# Mutating a helical minibinder against GrpE

## The starting design

The starting design was a 94-residue minibinder whose two helices lay against a largely helical surface of protein GrpE from a Deltaproteobacteria bacterium. All structures and binding effects described here were predicted by computation, not measured in a laboratory.

Target sequence: MSQPKGPKVDLPDELVAELDKDVTSSEGDTRASSDEHAPAPAAPEEGATAAASAEERSPEEQLAEAQDRHLRLAAEFENFKRRALKERQDLFNYANENLVKELLSTVDNLERALEHARQTEEGDDIEKFLEGVELTYRSLMQVLEKAGVQKVEGRNEPFDPKVQEAIRRVPNKECEPGTVVEIYQPGYTLKDRLLRPALVAVSSRAGEESE

Starting binder sequence: DVEFYTDLIASFEGNARFLKRAIAALRRLLDEQRELRAANPEEAARLRIIRGYLQLAYDSLVATLPSVRRFRREVERARRRARRRERRRRGGGG

Predicted complex (target, then binder):
């Protein structure tokens, strides 16, 4: 069982090349035809020796057995092809997950720049410049959303440990305990998979020590 | 999917070019307006922080782009091999 290792090892080229060799090998593969292996040496000798035994197995019976073996091998090969294609698809989906994880730092850094920019004074050149940064951020997010990436936030909603990680508790009388009151870092999912949890502060009962 | 990676590459290249220009513009602003740094050090510090995050975003885009391009090539090669197998399976009789 080979596993992708480290950031450089997760490269799709290595995984796809390995899969392609296996699939191509299997189609022309003498291993898959090992049930069809070197049949020539046995057939003439079996015919002669099996004349005494082959009265138990006529040529028609031998043909039917060969046809049945062929059907079983064909079914097994189709099942193998289906499994190989599914495994390749899973490896592509896994590689997408890693690429999106690498992009999360880009998204975070754009958001941090925009957060600091919102504290900026009036200035036409700066505002127009920062509008371009915001368009850049939204352009990247639209591409990621098209791929199935969803942002995890949840401010003022109940804490959800499936997609959030509480790193701080804050006493708050105005909301139910366990409500998300602050988001320090957004989380992200890719389709059904969690890429990273949101880092949040959750409310606690008044008088509890905050962390 | 090849279209996803094509869109991602185009987005990266356009965004990287914009960020590079933006970083250079902020550097020139901070360098040419030394009086801003003296008269309003908090605003100058804020602009340096903005530039810092834009630089990190740019570096991440540039570092990731080769991997996206490589993965797109692998998807394209896999599609070509699948089409060749489909033509052989139909016996080339079509």
């Amino acid at each position: 069982m080979s596993q992708p290792k480290g950031p450089k090892v997760d490269l799709p080229d290595e995984l796809v090349a390995e899969l392609d060799k296996d699939v191509t090998s299997s189609e022309g593969d003498t291993r898959a035809s090992s049930d069809e292996h070197a049949p020539a040496p046995a057939a003439p000798e079996e015919g002669a020796t099996a004349a005494a035994s082959a009265e138990e197995r006529s040529p028609e019976e031998q043909l039917a057995e060969a046809q049945d073996r062929h059907l079983r091998l064909a079914a097994e090969f189709e099942n193998f092809k289906r499994r190989a294609l599914k495994e390749r698809q899973d490896l592509f989906n896994y590689a997408n997950e890693n690429l999106v994880k690498e992009l999360l730092s880009t998204v975070d850094n754009l958001e941090r720049a925009l957060e600091h920019a919102r504290q900026t004074e009036e200035g036409d050149d700066i505002e127009k410049f920062l509008e371009g940064v915001e368009l850049t951020y939204r352009s990247l997010m639209q591409v990621l959303e098209k791929a199935g990436v969803q942002k995890v936030e949840g401010r003022n909603e109940p804490f959800d440990p499936k997609v959030q990680e509480a790193i701080r508790r804050v006493p708050n009388k105005e909301c139910e305990p366990g409500t998300v009151v602050e988001i320090y870092q957004p989380g992200y999912t890719l389709k059904d998979r969690l890429l990273r949890p949101a880092l949040v502060a959750v409310s606690s009962r008044a008088g509890e020590e905050s962390e | 999917d090849v279209e996803f990676y094509t869109d991602l590459i185009a987005s990266f290249e356009g965004n990287a070019r914009f960020l590079k220009r933006a970083i250079a513009a902020l550097r020139r602003l901070l360098d040419e307006q030394r009086e801003l740094r003296a008269a309003n050090p908090e605003e100058a510090a804020r602009l340096r922080i903005i530039r810092g995050y834009l630089q990190l975003a740019y570096d991440s885009l540039v570092a990731t782009l080769p991997s996206v391009r490589r993965f797109r090539r692998e998807v394209e090669r896999a599609r070509r091999r699948a089409r060749r197998r489909e033509r052989r399976r139909r016996g080339g009789g079509g």

The binder's first helix offered a mostly nonpolar stripe: F4 met target A147, L8 met target V143, F12 lay against target L103 and L140, and A22 and L26 reached target F129. Binder Y5 added a hydrogen bond to target N96.

On the second helix, Y53 spread across target N109, R112, A113 and H116, while L54 met target A113, F129 and V133. Binder S60 formed a hydrogen bond with target S105, and binder F71 rested near target F92 and A95. Each design below was made from, and compared with, the best design so far, called the baseline. All mutations were in the binder.

## Design 1: S11I + I50A

Once S11I + I50A was in the sequence, predicted affinity was essentially unchanged. Serine 11 had only grazed the target, whereas isoleucine settled against target V143. Shortening residue 50 exchanged target H116 for A113 while preserving contact with target A117. The binder moved and its N15 gained a hydrogen bond to target S139, but with no net benefit, neither mutation was kept.

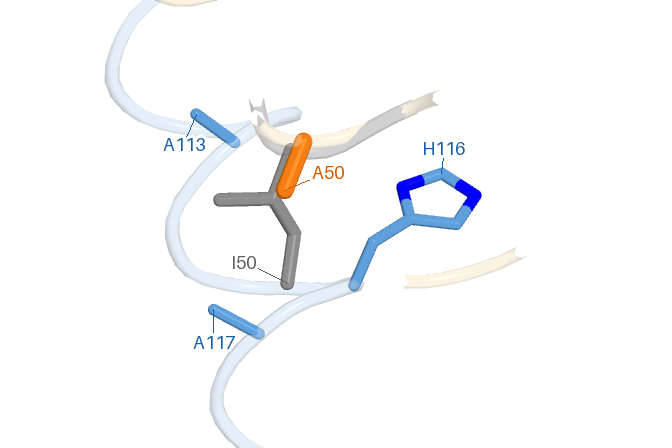
I50A beside target A113, H116 and A117, with the old side chain in gray, the new one in orange and target residues in blue. Only one of the repeated predictions is pictured each time, with dashes for its possible hydrogen bonds; the description keeps to bonds found in a majority of the models.

## Design 2: D1L

When D1L was introduced into the baseline, modelled binding stayed about the same. The terminal aspartate had no consistent partner, while leucine reached the ring of target F92. A nonpolar contact at a chain end may be too mobile to contribute much, and the mutation was dropped.

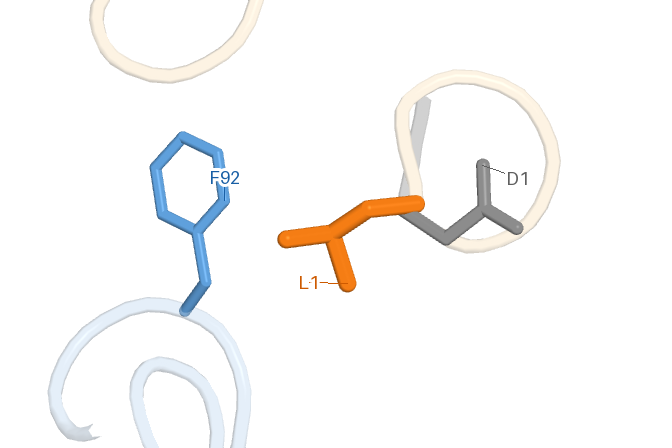
D1L beside target F92.

## Design 3: I50L + L61W

Computationally, the binder carrying I50L + L61W bound less favorably than the baseline and was discarded. Binder I50 had touched target H116 and A117, and binder L61 had touched target T106, but the variant could not be placed reliably. Tryptophan may have been too bulky beside that threonine, although the two mutations were not tested separately.

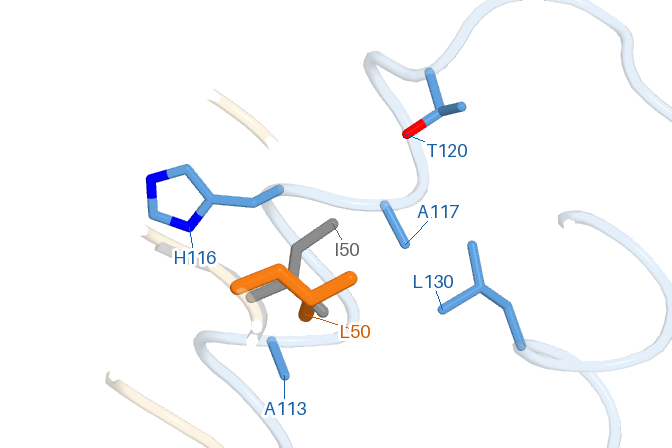
I50L overlaid on the earlier pose, with target A113, H116, A117, T120 and L130.

## Design 4: V75I

For V75I, the predicted verdict was neutral for binding. Valine and isoleucine both only brushed target F92, so the extra carbon apparently buried little surface. A new hydrogen bond from the backbone of binder L61 to target T106 brought no evident advantage, and the baseline stood.

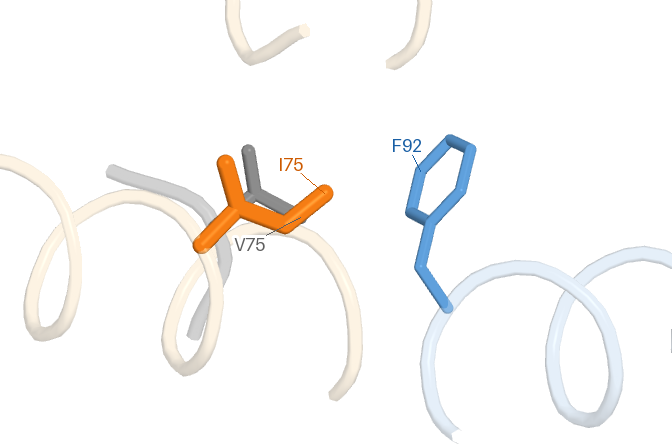
V75I near target F92.

## Design 5: A22K + A57M

With A22K + A57M in place, predicted affinity was far lower, and the pair was rejected. The alanines had faced hydrophobic target residues, F129 and L110 respectively. No dependable bound arrangement emerged for the variant. Burying a lysine charge or crowding a methionine into an alanine's space could each explain the loss.

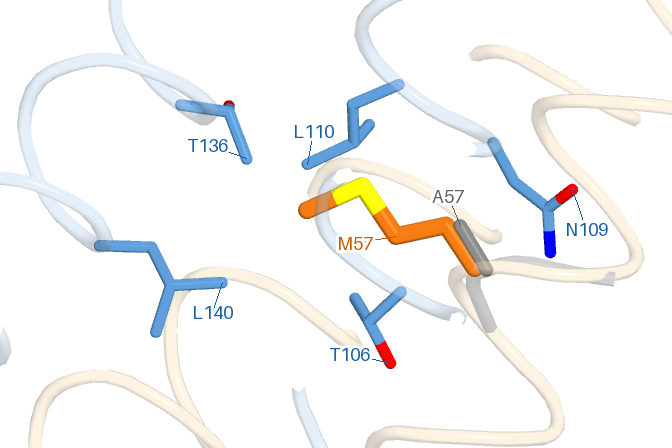
A57M overlaid on the earlier pose, with target T106, N109, L110, T136 and L140.

## Design 6: L29Y + I50A

Introducing L29Y + I50A greatly improved predicted binding, and this design became the baseline. Leucine 29 had scarcely reached target I126, but the larger tyrosine lay against it. Alanine 50 again traded target H116 for A113. As the binder resettled, its L47 met target A117 and its S60 lost some packing against target T106.

A longer side chain on one helix and a shorter one on the other plausibly improved the fit. I50A had brought no gain alongside S11I, which hinted at a role for tyrosine without isolating it.

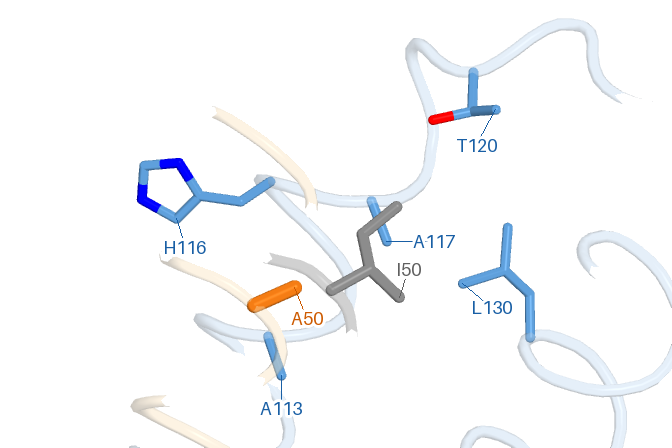
I50A among target A113, H116, A117, T120 and L130.

## Design 7: A22I + S60A

In the computation, the binder carrying A22I + S60A bound far less favorably than the baseline and was set aside. Alanine 22 had lightly touched target F129, whereas isoleucine pressed against target G132 and V133. Removing the hydroxyl at position 60 erased hydrogen bonds to target S105 and T106. Added bulk at a close helix contact, lost polar bonds, or both could have been responsible.

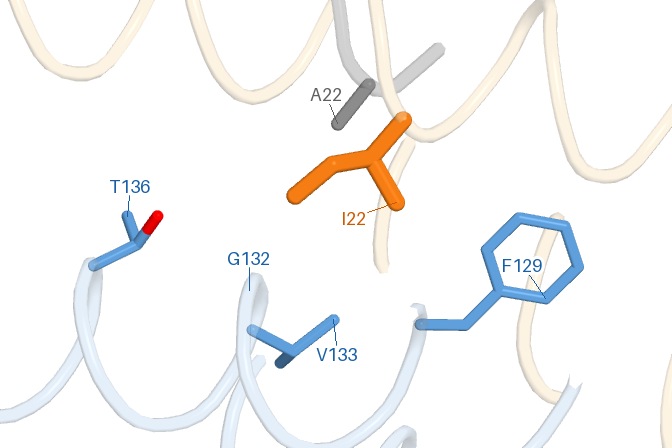
A22I beside target F129, G132, V133 and T136.

## Design 8: S11Y + Y53I

The prediction for S11Y + Y53I was strongly destabilizing for binding, so neither was kept. Tyrosine 11 replaced a marginal serine, bonding to the backbone of target T136 and contacting target S139 and L140. However, isoleucine 53 lost the contact that tyrosine had made with target H116, and binder S60 lost its hydrogen bond to target T106. The broad ring at 53 may have mattered more than the gains, or the new ring at 11 may have displaced the binder.

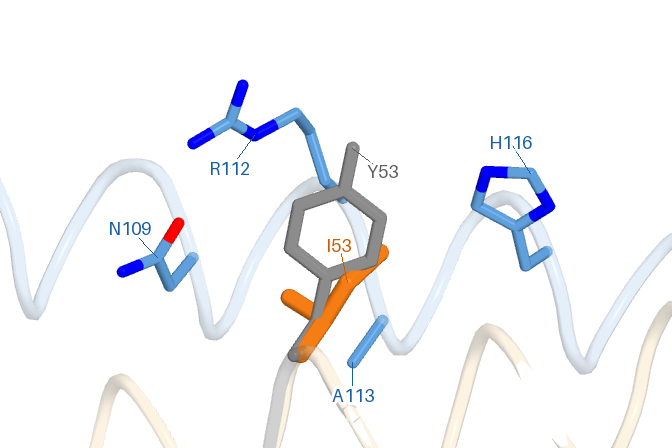
Y53I against target N109, R112, A113 and H116.

## Design 9: R77K

Once R77K was present, expected affinity was much as before. Neither positively charged side chain engaged the target consistently, and the baseline was retained.

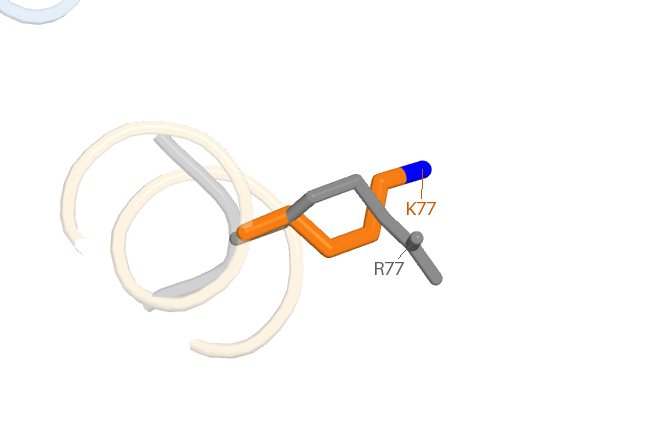
R77K, with no target residue close enough to draw.

## Design 10: Y29L + F71Y

When Y29L + F71Y entered the baseline, predicted binding weakened, and the pair was dropped. Leucine 29 still contacted target I126. Tyrosine 71 kept target A95 but left target L99 for V9, D10 and L11 near the target's amino terminus. The loss was consistent with a useful aromatic ring at 29, though the rearrangement around 71 could also have contributed.

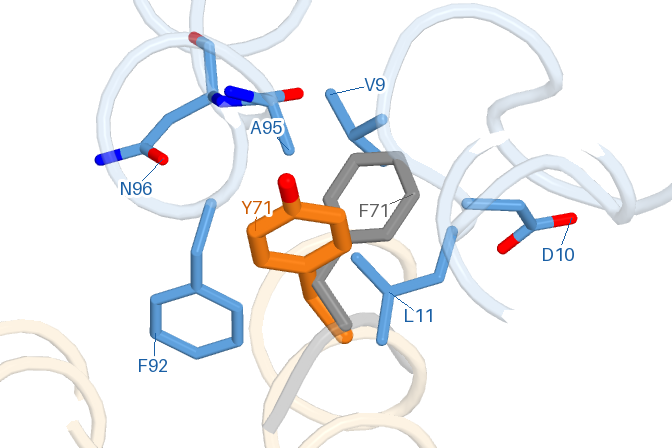
F71Y with target V9, D10, L11, F92, A95 and N96.

## Design 11: F4I

The binder carrying F4I was computed to bind less well than the baseline, so phenylalanine stayed. Its ring had covered target A147, while isoleucine found no lasting contact. New contacts elsewhere, including binder T64 with target L103, did not compensate. Reaching a side chain as small as alanine probably required the longer ring.

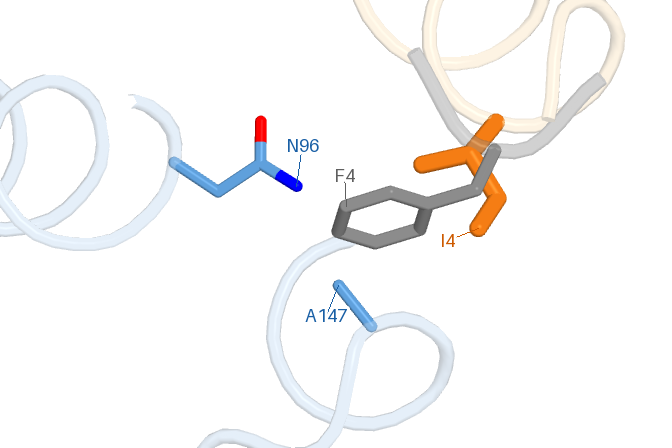
F4I near target N96 and A147.

## Design 12: R81D

The computed verdict on R81D was neutral for binding. Neither residue held a contact with the target, which likely explained why even a charge reversal was tolerated. It was not carried forward.

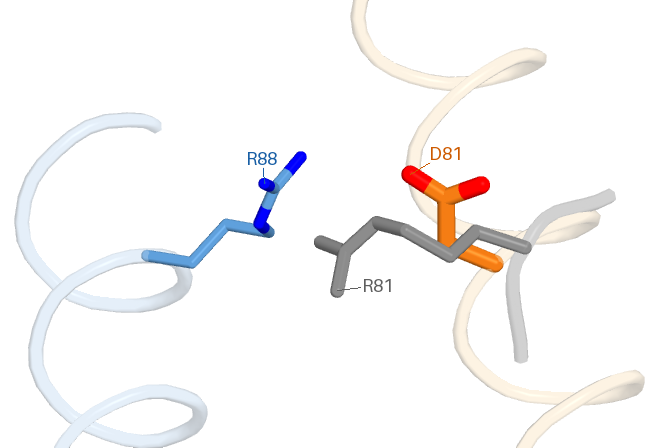
R81D near target R88.

## Design 13: Y5L

With Y5L in the sequence, predicted affinity fell, and the mutation was rejected. Tyrosine had lain against target F92 and L99 while hydrogen bonding to target N96. Leucine, shorter and without a hydroxyl, only skimmed target N96 and L99. This mixed polar and nonpolar patch appeared to suit a side chain offering both properties.

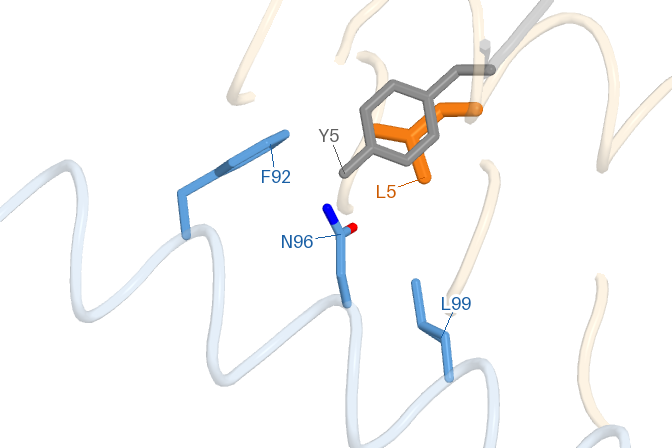
Y5L beside target F92, N96 and L99.

## Design 14: S11N

Adding S11N improved modelled binding and established a new baseline. Where serine had hardly engaged the surface, asparagine formed a hydrogen bond to target S139 and rested against target V143. The adjusted binder also brought its A57 to target N109 and its T64 to target L103. A modest increase in reach probably helped. Isoleucine and tyrosine had also added contacts here, but accompanying mutations obscured their effects.

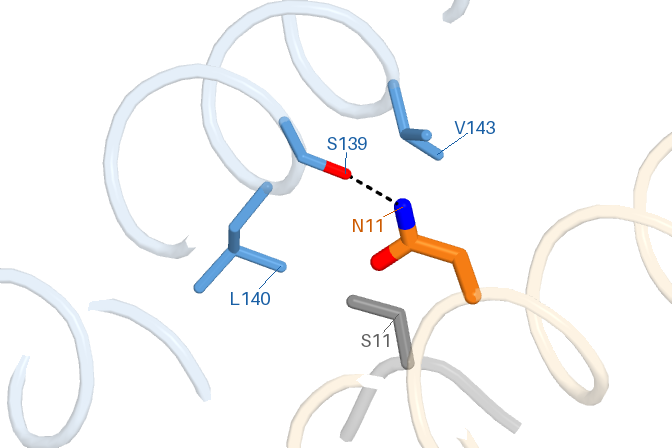
S11N beside target S139, L140 and V143.

## Design 15: N11L + F71Y

Computationally, the binder carrying N11L + F71Y bound comparably to the baseline, which was retained. Leucine kept contact with target V143 but could not bond to target S139. Binder N15 took up that partner, perhaps offsetting the loss. Tyrosine 71 touched target A95 and L99 just as phenylalanine had.

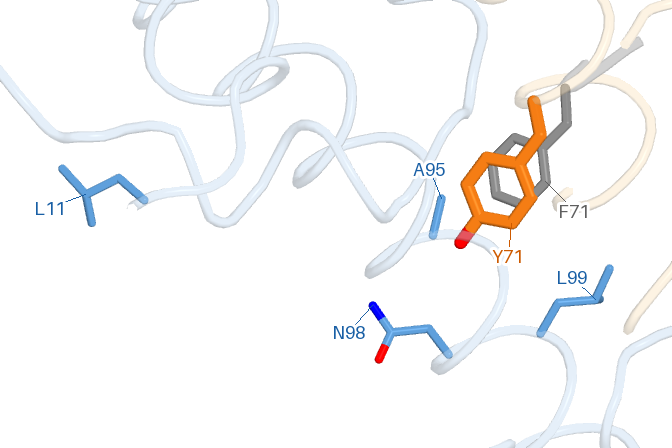
F71Y with target L11, A95, N98 and L99.

## Design 16: V75A

V75A was predicted to be neutral for binding and was not adopted. Valine had by now settled against target F92, and alanine gave up that contact. Binder Y5 also lost touch with target F92, suggesting that this ring contributed little.

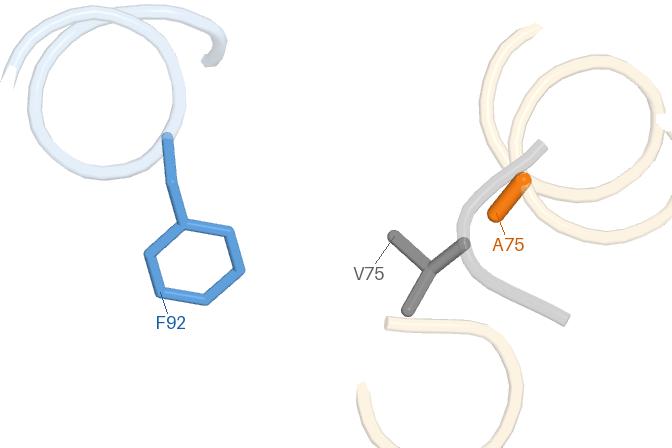
V75A near target F92.

## Design 17: V68A + F71R

Once V68A + F71R was in the sequence, predicted affinity rose, and both mutations were kept. Alanine 68 preserved valine's contact with target L99. Arginine 71 only grazed target A95 and N96, giving up phenylalanine's packing against target A95 and L99.

These local changes did not explain the gain. It may have come from repositioning, since binder N15 bonded to target S139, binder R46 reached target T120, and binder T64 met target E102. Neither mutation could be credited alone.

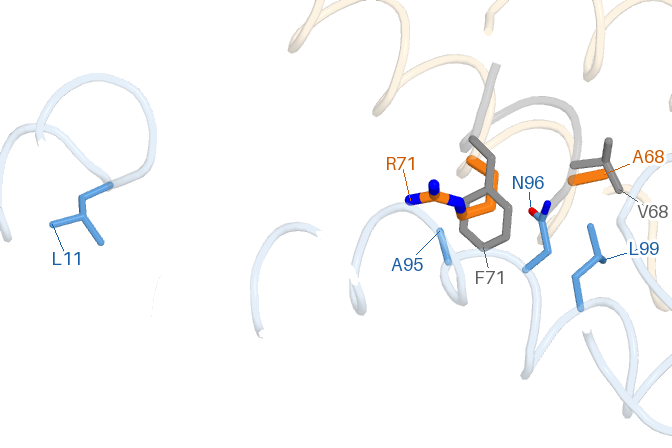
V68A and F71R with target L11, A95, N96 and L99.

## The final design: S11N + L29Y + I50A + V68A + F71R

Design 17 was the best overall, with a confidently modelled interface and far better predicted binding than the start.

Final binder sequence: DVEFYTDLIANFEGNARFLKRAIAALRRYLDEQRELRAANPEEAARLRIARGYLQLAYDSLVATLPSARRRRREVERARRRARRRERRRRGGGG

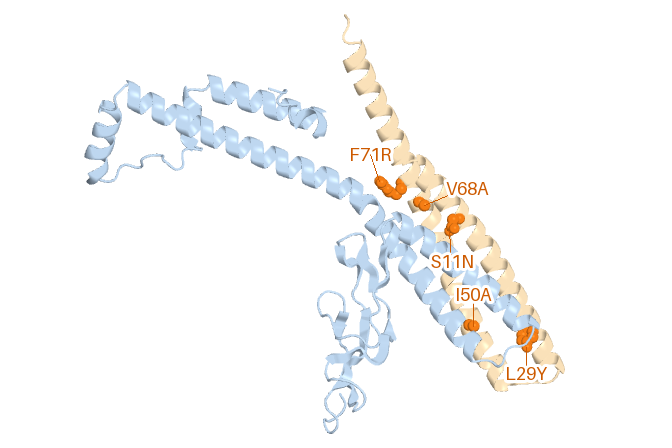
The final complex, with the target in pale blue, the binder in pale orange and side chains that differ from the start as orange spheres.

## What this target wants from a binder

The predictions favored a long nonpolar face, with binder L8, F12, F18, L19, L26 and L54 covering target L103, L110, F129, V133, L140 and V143. Single mutations supported aromatic residues at binder positions 4 and 5, although F4 was not a steady contact in the final model. Support for tyrosine at 29 and 53 came only from paired mutations.

Small or medium polar side chains suited the target's hydroxyl groups, with binder N11 and N15 bonding to target S139 and binder S60 to target T106. The best design had alanine at binder positions 22, 50, 57 and 68 and needed no ring at 71. The predictions argued against replacing the rings at 4 and 5 with aliphatic side chains and, less certainly, against adding bulk at 22, 57 or 61 or removing the hydroxyl at 60. Mutations at the peripheral positions 1, 75, 77 and 81 made little predicted difference.